The target is a leucine rich repeat variant from Rhodanobacteraceae.

Target sequence: MIDNANEWIRLRVSDDPDDNQRAASETVPLAVWMQIHARAPELRPFIAYNRTSPPEMLERLASDANWIVRHAVAERVDASETLLRELADDVNEKVRVCIAANPSTKRDVLQYLSRVDGSDAVRARASARLRAQAHPSSHS

Starting minibinder sequence: QQKLLLELAIALGKHAIHFFFKYMARLGKKLTLEEAYKGFLKIVDGVWEKFKDLFDKDDLEEIEKRYYRELEKVFNFLFKRYKRNQQ

Predicted complex (target, then binder):
Amino acid sequence: MIDNANEWIRLRVSDDPDDNQRAASETVPLAVWMQIHARAPELRPFIAYNRTSPPEMLERLASDANWIVRHAVAERVDASETLLRELADDVNEKVRVCIAANPSTKRDVLQYLSRVDGSDAVRARASARLRAQAHPSSHS
Amino acid sequence: QQKLLLELAIALGKHAIHFFFKYMARLGKKLTLEEAYKGFLKIVDGVWEKFKDLFDKDDLEEIEKRYYRELEKVFNFLFKRYKRNQQ
Repeated sequence: MIDNANEWIRLRVSDDPDDNQRAASETVPLAVWMQIHARAPELRPFIAYNRTSPPEMLERLASDANWIVRHAVAERVDASETLLRELADDVNEKVRVCIAANPSTKRDVLQYLSRVDGSDAVRARASARLRAQAHPSSHS
Repeated sequence: QQKLLLELAIALGKHAIHFFFKYMARLGKKLTLEEAYKGFLKIVDGVWEKFKDLFDKDDLEEIEKRYYRELEKVFNFLFKRYKRNQQ
């Protein structure tokens, strides 16, 4: 557990791979995440990359002005259904492609993206996922 | 924003290489350099595939070179430590 914001920041920006691993994988209290979020906006995507980040942090990061932060949330397979649906309508195409690729995205969201999204890349990814679901790995 | 994307890609690659060696050590594997390097390439190629389309195409070749160069440094450091711990 890392219970100090400046310690997490030090570990994250360290040249030592062991320090980086601790920042990427150890639990951090929500109050400490909130301090990191405020103090180091440039490190916000790394909060989402830590798989122990709680739902409250993902909700906050999903509304960030920087699409790279929202994209990091869109990669989380444990993001709530509500967040994944919200990000499926993100203004940034790359975030929407990420939602189409996310294994936790529900079938009706994939159908929506495949039919109505303005991006060829988003529609293609969603369509490919739907075809794979129609023919699941029972062919293995 | 290209700098942040590159740092994210490198961070993900570092994490995956670190986990790879910890897992191999836990299993008692004694990897040769060739075997370890093949594992390294699979990891960093997989991470690169996730990120390459997020970068501007004008910068892509230089960013790719930096990505692989930085992760190879990490591989060399972690492989040396892995080998010492087998001795």

The structures and binding effects described here, however plausible, are computed predictions and have not been measured.

## Mutant 1: L54->E

In the prediction, L54->E seems highly unfavorable to binding when placed in the starting design, our first parent. L54, on binder helix 2, rests against target W67, H71 and K94 and makes a backbone hydrogen bond to that lysine. With glutamate there, the binder cannot be placed reliably on the target. A charged group is probably a poor substitute for leucine against this partly aromatic surface. The parent stays.

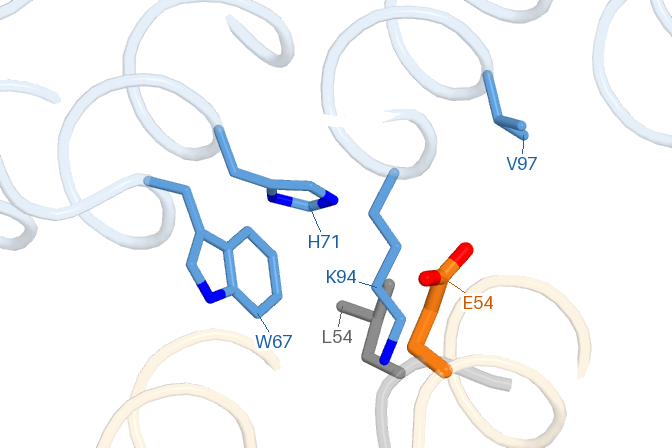
L54->E beside target W67, H71, K94 and V97, with the old side chain in gray, the new one in orange and target residues in blue. Dashes in these pictures mark polar contacts in a single prediction; some don't hold up in repeat predictions, and the text doesn't count them.

## Mutant 2: L4->R, L5->I, L12->Y, H15->N

The predicted effect of these replacements on binding is strongly negative. All lie on binder helix 1. In the parent, L4 and L5 cover target I68, L5 also meets target W67, L12 grazes target Y49, and H15 hydrogen-bonds to target Q21. The mutant has no trustworthy bound arrangement. Putting a charge into the nonpolar contact at position 4 may contribute, but no single replacement can be blamed.

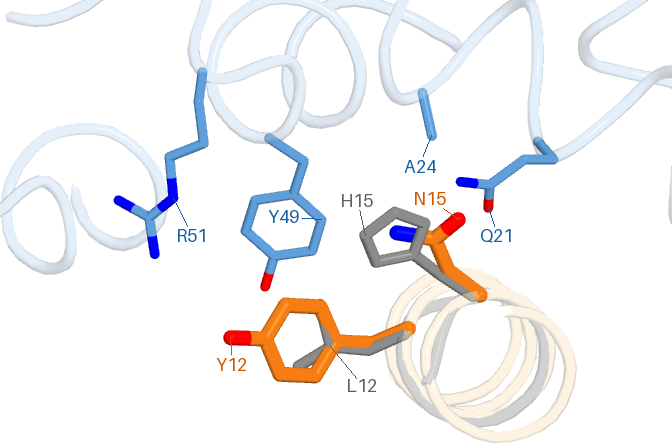
H15->N and L12->Y, overlaid on the parent's pose, with target Q21, A24, Y49 and R51.

## Mutant 3: L8->I

Were the binder to take on L8->I, the expected result would be an improvement in binding. Both side chains sit against target P45, F46 and Y49. Farther along helix 1, binder K14 gains packing against target N20, while binder H15 loses its packing against target Q21. Isoleucine branches closer to the backbone and may fit this hydrophobic patch better, though its unchanged partners leave the reason uncertain. This mutant becomes the parent.

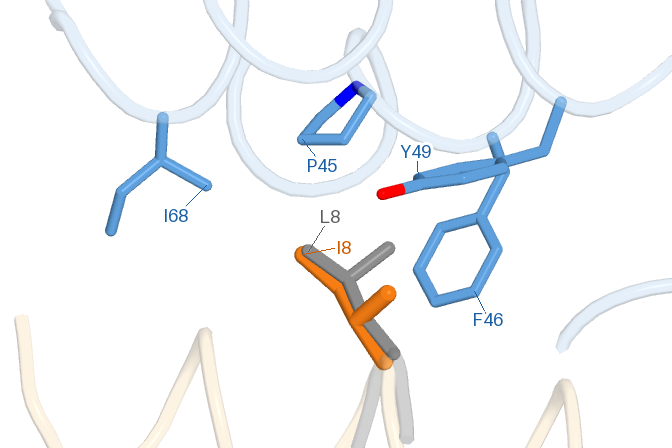
L8->I with target P45, F46, Y49 and I68.

## Mutant 4: Q1->S, K14->I, H18->N, R81->K

Computed against the target, this combination ranks below the parent. Serine at position 1 keeps little of the contact with target I68. I14 still touches target P17 but loses lysine's packing and hydrogen bond with target N20. N18 trades packing against target Q21 for a hydrogen bond, and K81 preserves the salt bridge to target D18. The lost link to target N20 is one plausible cost among several.

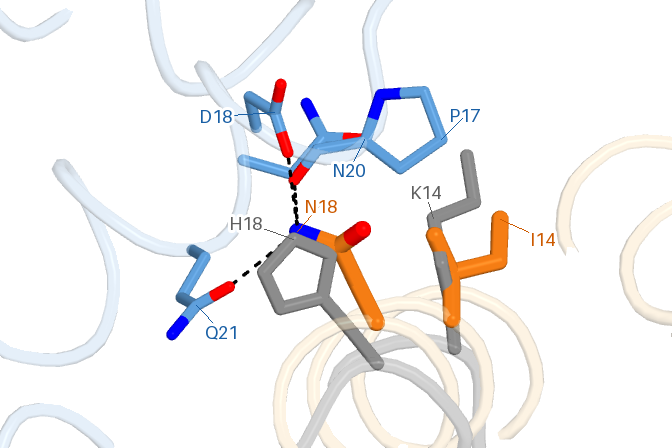
H18->N and K14->I with target P17, D18, N20 and Q21.

## Mutant 5: F51->R

Modelled in the parent, F51->R appears favorable to binding. The phenylalanine on helix 2 only brushes target Y49, whereas arginine hydrogen-bonds to it and forms a salt bridge with target E75. A long, positive side chain apparently suits this tyrosine and glutamate better than a nonpolar ring does. Although binder K14 loses its packing against target P17 and N20, the balance favors R51, which is carried forward.

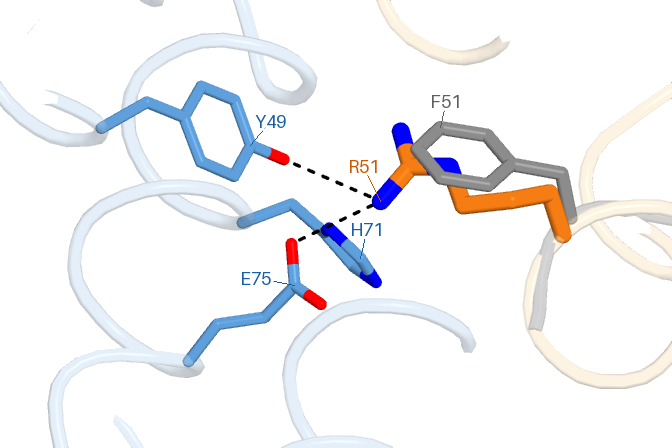
F51->R with target Y49, H71 and E75.

## Mutant 6: V44->A

The computed effect of V44->A on binding is roughly neutral. Neither valine nor alanine at this helix 2 position makes lasting contact with the target, so trimming the side chain presumably takes nothing from the interface. The parent keeps V44.

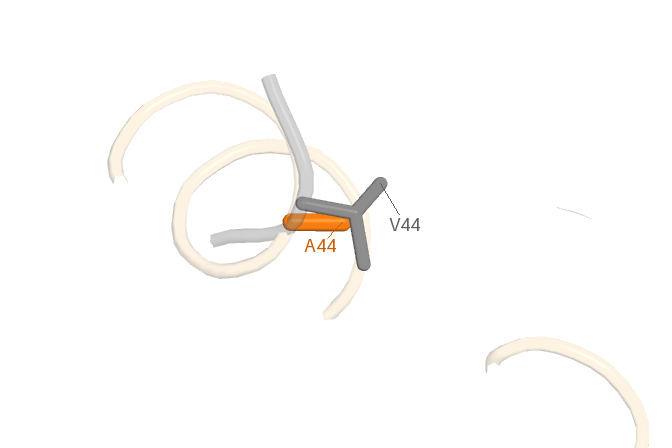
V44->A, with no target residue near enough to draw.

## Mutant 7: D59->G

With D59->G, the binder would be expected to show essentially no change in binding. This loop position does not engage the target as either aspartate or the more flexible glycine. Binder Q1 picks up a contact with target W67, without evident benefit, and the parent is retained.

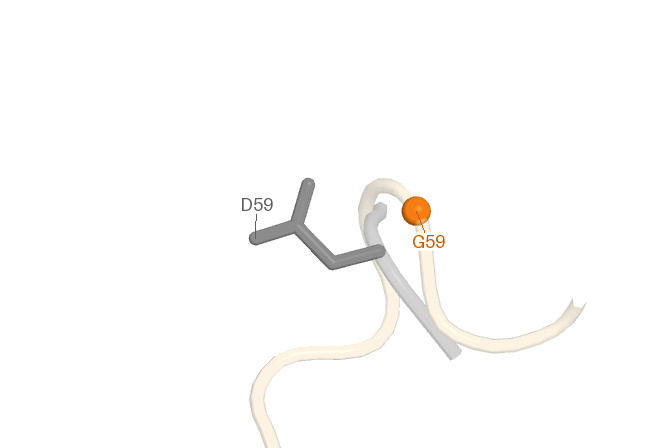
D59->G, with no target residue within drawing range.

## Mutant 8: E7->K, F19->T, Y23->E, D59->G

The prediction places this set above the parent. T19 makes a hydrogen bond to target Q21, where phenylalanine had no steady partner. Position 7 only skims target F46 before and after, and positions 23 and 59 stay off the target. The threonine bond is an attractive explanation, especially as D59->G was neutral alone, but its contribution is not isolated. All four replacements pass into the new parent.

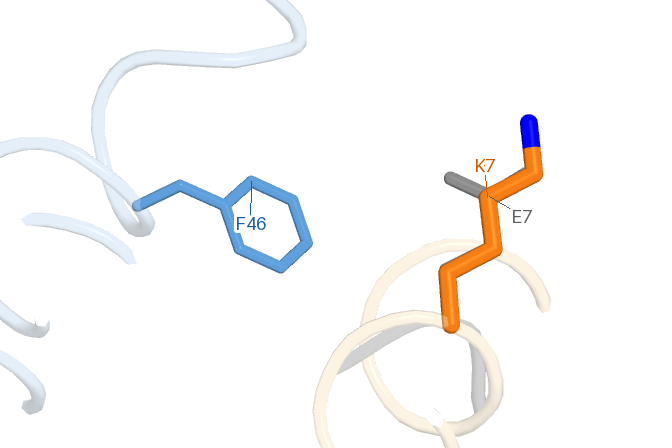
E7->K beside target F46.

## Mutant 9: L4->M, L5->S, R51->A, L54->A

Together these replacements seem, by computation, very unfavorable to binding. In the parent, L4 and L5 between them cover target P45, W67 and I68, R51 bonds to target Y49 and E75, and L54 lies against target W67, H71 and K94. No dependable placement emerges for the mutant. Shortening side chains on both helices probably removes too much hydrophobic surface and charge pairing at once.

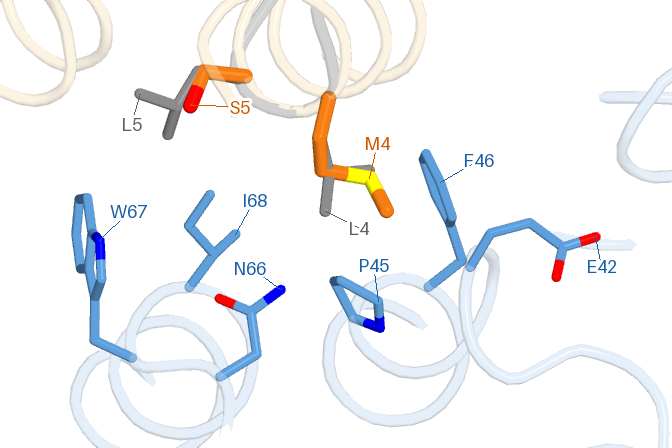
L4->M and L5->S, overlaid on the parent's pose, with target E42, P45, F46, N66, W67 and I68.

## Mutant 10: H18->N, F77->W, L78->F, R81->N

The modelled effect of this group on binding is negative. On helix 3, W77 and F78 still meet target P17, but the uncharged N81 gives up the salt bridge to target D18. N18 hydrogen-bonds to target Q21 while losing histidine's contacts with target P17 and D18. Target Q21 also loses the packing of binder H15 and the bond from binder T19. Larger rings apparently do not make up for a thinner polar network.

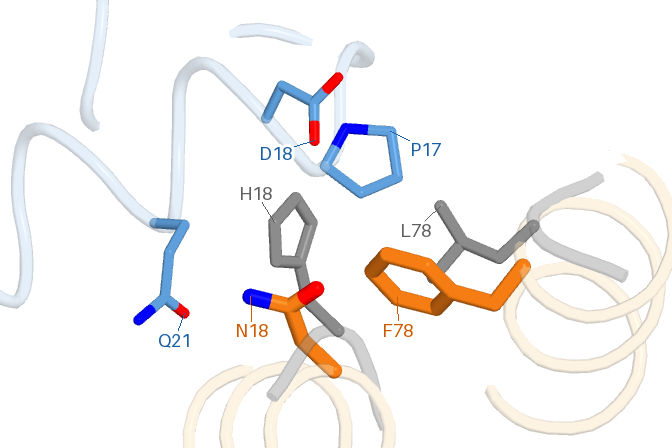
H18->N and L78->F with target P17, D18 and Q21.

## Mutant 11: R81->K

Were the parent to carry R81->K, predicted binding would stay about the same. Lysine maintains the salt bridge to target D18, which suggests that either positive side chain serves here. It also hints that the decline in mutant 4 comes from the other replacements, although that parent was different. R81 stays.

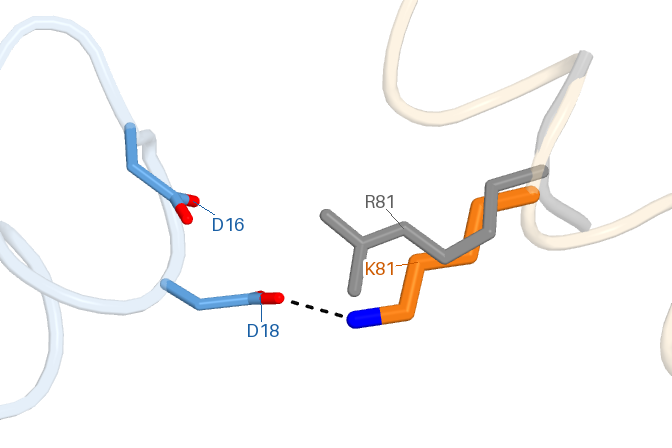
R81->K with target D16 and D18.

## Mutant 12: D53->Y

Modelling puts D53->Y about level with the parent. The aspartate on helix 2 hardly reaches target K94. Tyrosine lies against target K94 and V97 and hydrogen-bonds to target H71 and the backbone of target K94, while binder K14 regains packing against target P17 and N20. The contacts do not explain why no gain follows, and the replacement is not kept.

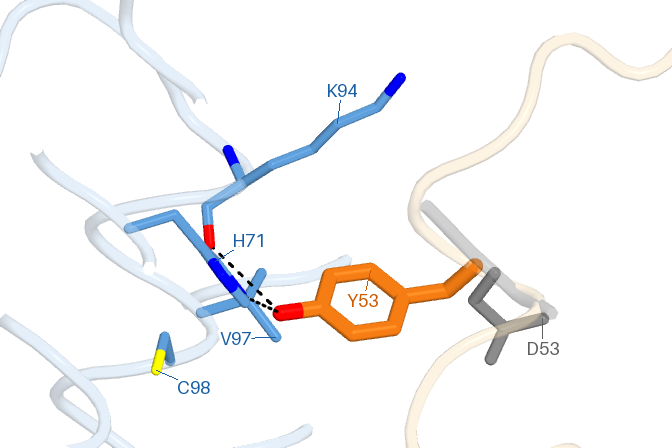
D53->Y with target H71, K94, V97 and C98.

## Mutant 13: Q1->D

It seems that Q1->D is inconsequential for predicted binding. Glutamine leans on target I68, and the shorter aspartate scarcely reaches it. Chain ends are often mobile, which may be why this contact counts for little. The parent is unchanged.

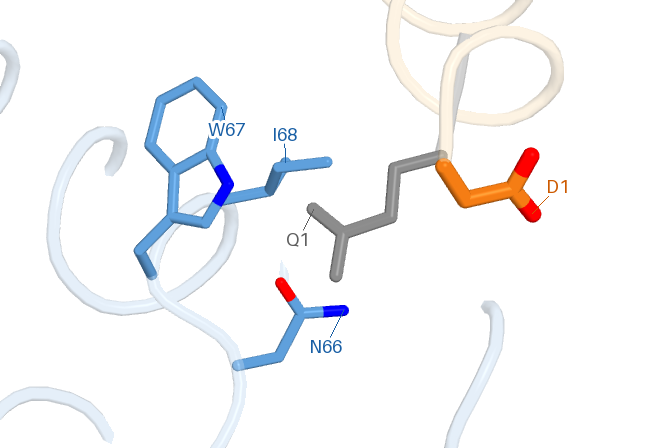
Q1->D with target N66, W67 and I68.

## Mutant 14: Q1->F, A11->L, L12->Q, F77->H

The expected effect of these replacements on binding is strongly negative. F1 and H77 maintain the contacts with target I68 and P17, respectively. A11 touches only target F46, whereas leucine also reaches target R12 and Y49. Q12 largely loses leucine's contact with target Y49, and target Q21 loses the packing of binder H15 and the bond from binder T19. Extra bulk at position 11 may displace helix 1, though the polar replacements could also contribute.

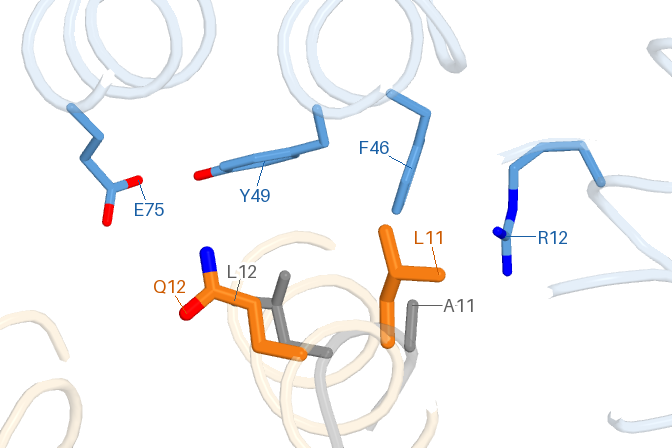
A11->L and L12->Q with target R12, F46, Y49 and E75.

## Mutant 15: L12->Y, R51->Y, L54->V, F55->V

Were the binder to adopt this set, the predicted result would be a large loss of binding. Y12 stays against target Y49 and adds a hydrogen bond to target E75, but Y51 loses arginine's bonds to both. V54 keeps target W67 and the backbone bond, yet no longer packs against target H71 or K94. Position 55 remains off the target, and contacts with target Q21 thin out again. The losses at binder positions 51 and 54 are the likeliest causes, though neither is isolated.

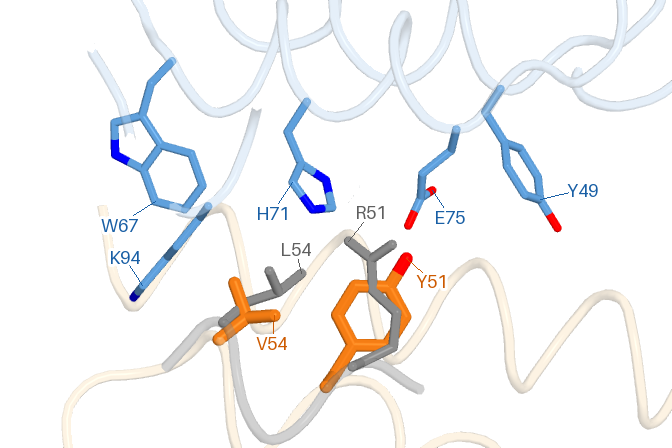
L54->V and R51->Y with target Y49, W67, H71, E75 and K94.

## Mutant 16: K50->R

Computed against the target, K50->R ranks roughly even with the parent. Neither side chain holds a steady target contact, and renewed packing of binder K14 against target P17 and N20 brings no clear gain. Unlike arginine at position 51, R50 forms no salt bridge with target E75, so placement appears to matter as well as charge. K50 is retained.

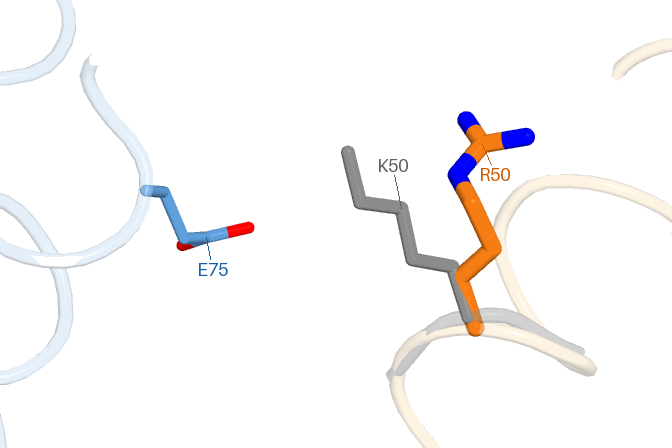
K50->R with target E75.

## Mutant 17: A11->W, K50->H, L54->T, R81->N

Placed in the parent, this combination looks unfavorable to modelled binding. W11 extends beyond target F46 to target R12, N20, A23 and A24, and H50 hydrogen-bonds to target E75. However, T54 retains only the backbone bond to target K94, and N81 loses the salt bridge to target D18. Either these losses outweigh the added contacts or the bulky tryptophan is itself a burden, and both may be true.

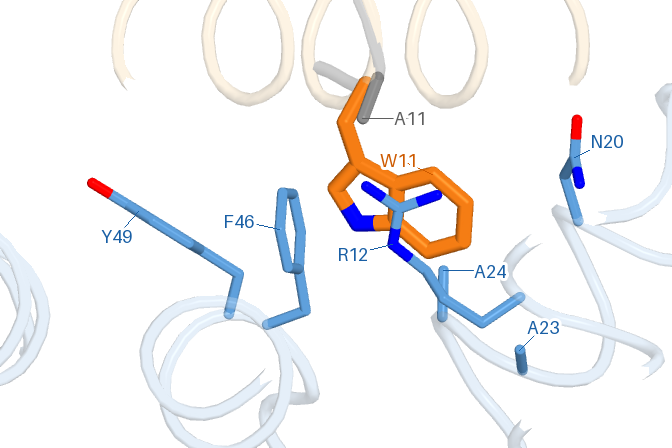
A11->W with target R12, N20, A23, A24, F46 and Y49.

## Mutant 18: Q2->N, K7->A, D45->R, R51->K

The predicted effect of this group on binding is about neutral. Positions 2 and 45 have no lasting target partner, and position 7 still only brushes target F46. K51 reproduces arginine's hydrogen bond to target Y49 and salt bridge to target E75, which supports the idea that this site suits a long, positive side chain. The parent stands.

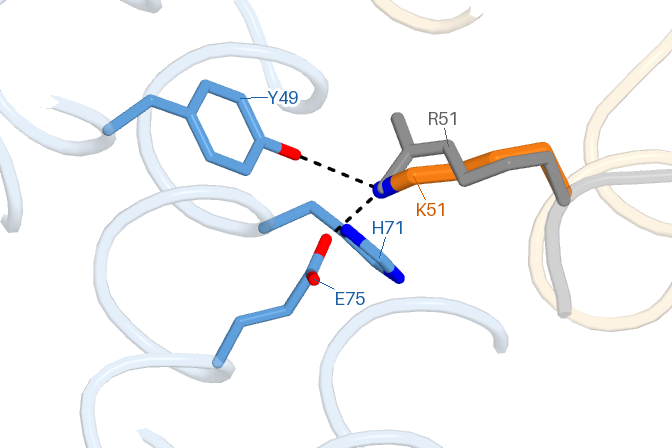
R51->K with target Y49, H71 and E75.

## What the target wants

The best design is mutant 8, which carries E7->K, L8->I, F19->T, Y23->E, F51->R and D59->G relative to the start. It is predicted to bind far better than the starting design, and its interface is modelled with confidence.

Final sequence: QQKLLLKIAIALGKHAIHTFFKEMARLGKKLTLEEAYKGFLKIVDGVWEKRKDLFDKDGLEEIEKRYYRELEKVFNFLFKRYKRNQQ

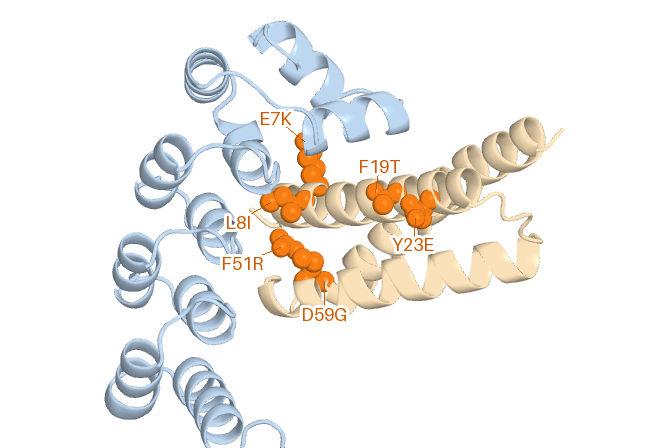
The final complex, with the target in pale blue, the binder in pale orange and side chains that differ from the start as orange spheres.

The predictions favor a hydrophobic face on binder helix 1, laid across target P45, F46, Y49, W67 and I68. Isoleucine is preferred to leucine at position 8, while support for L4, L5, L12 and a small A11 comes only from combined replacements. On helix 2, they favor L54 against target W67, H71 and K94, and arginine or lysine at position 51 to pair with target Y49 and E75.

Around target D18, N20 and Q21, the favored partners are polar: binder K14, H15, H18 and T19 supply hydrogen bonds, and arginine or lysine at position 81 supplies a salt bridge. Beside them, binder F77 and L78 cover target P17.

The clearest thing to avoid is glutamate at binder position 54. Combinations that shrink L54, enlarge A11, replace H18 with asparagine or remove the positive charge at 51 or 81 are also predicted to bind less well. The single replacements tried at positions 1, 44, 50, 53 and 59 make little difference, even where they add contacts.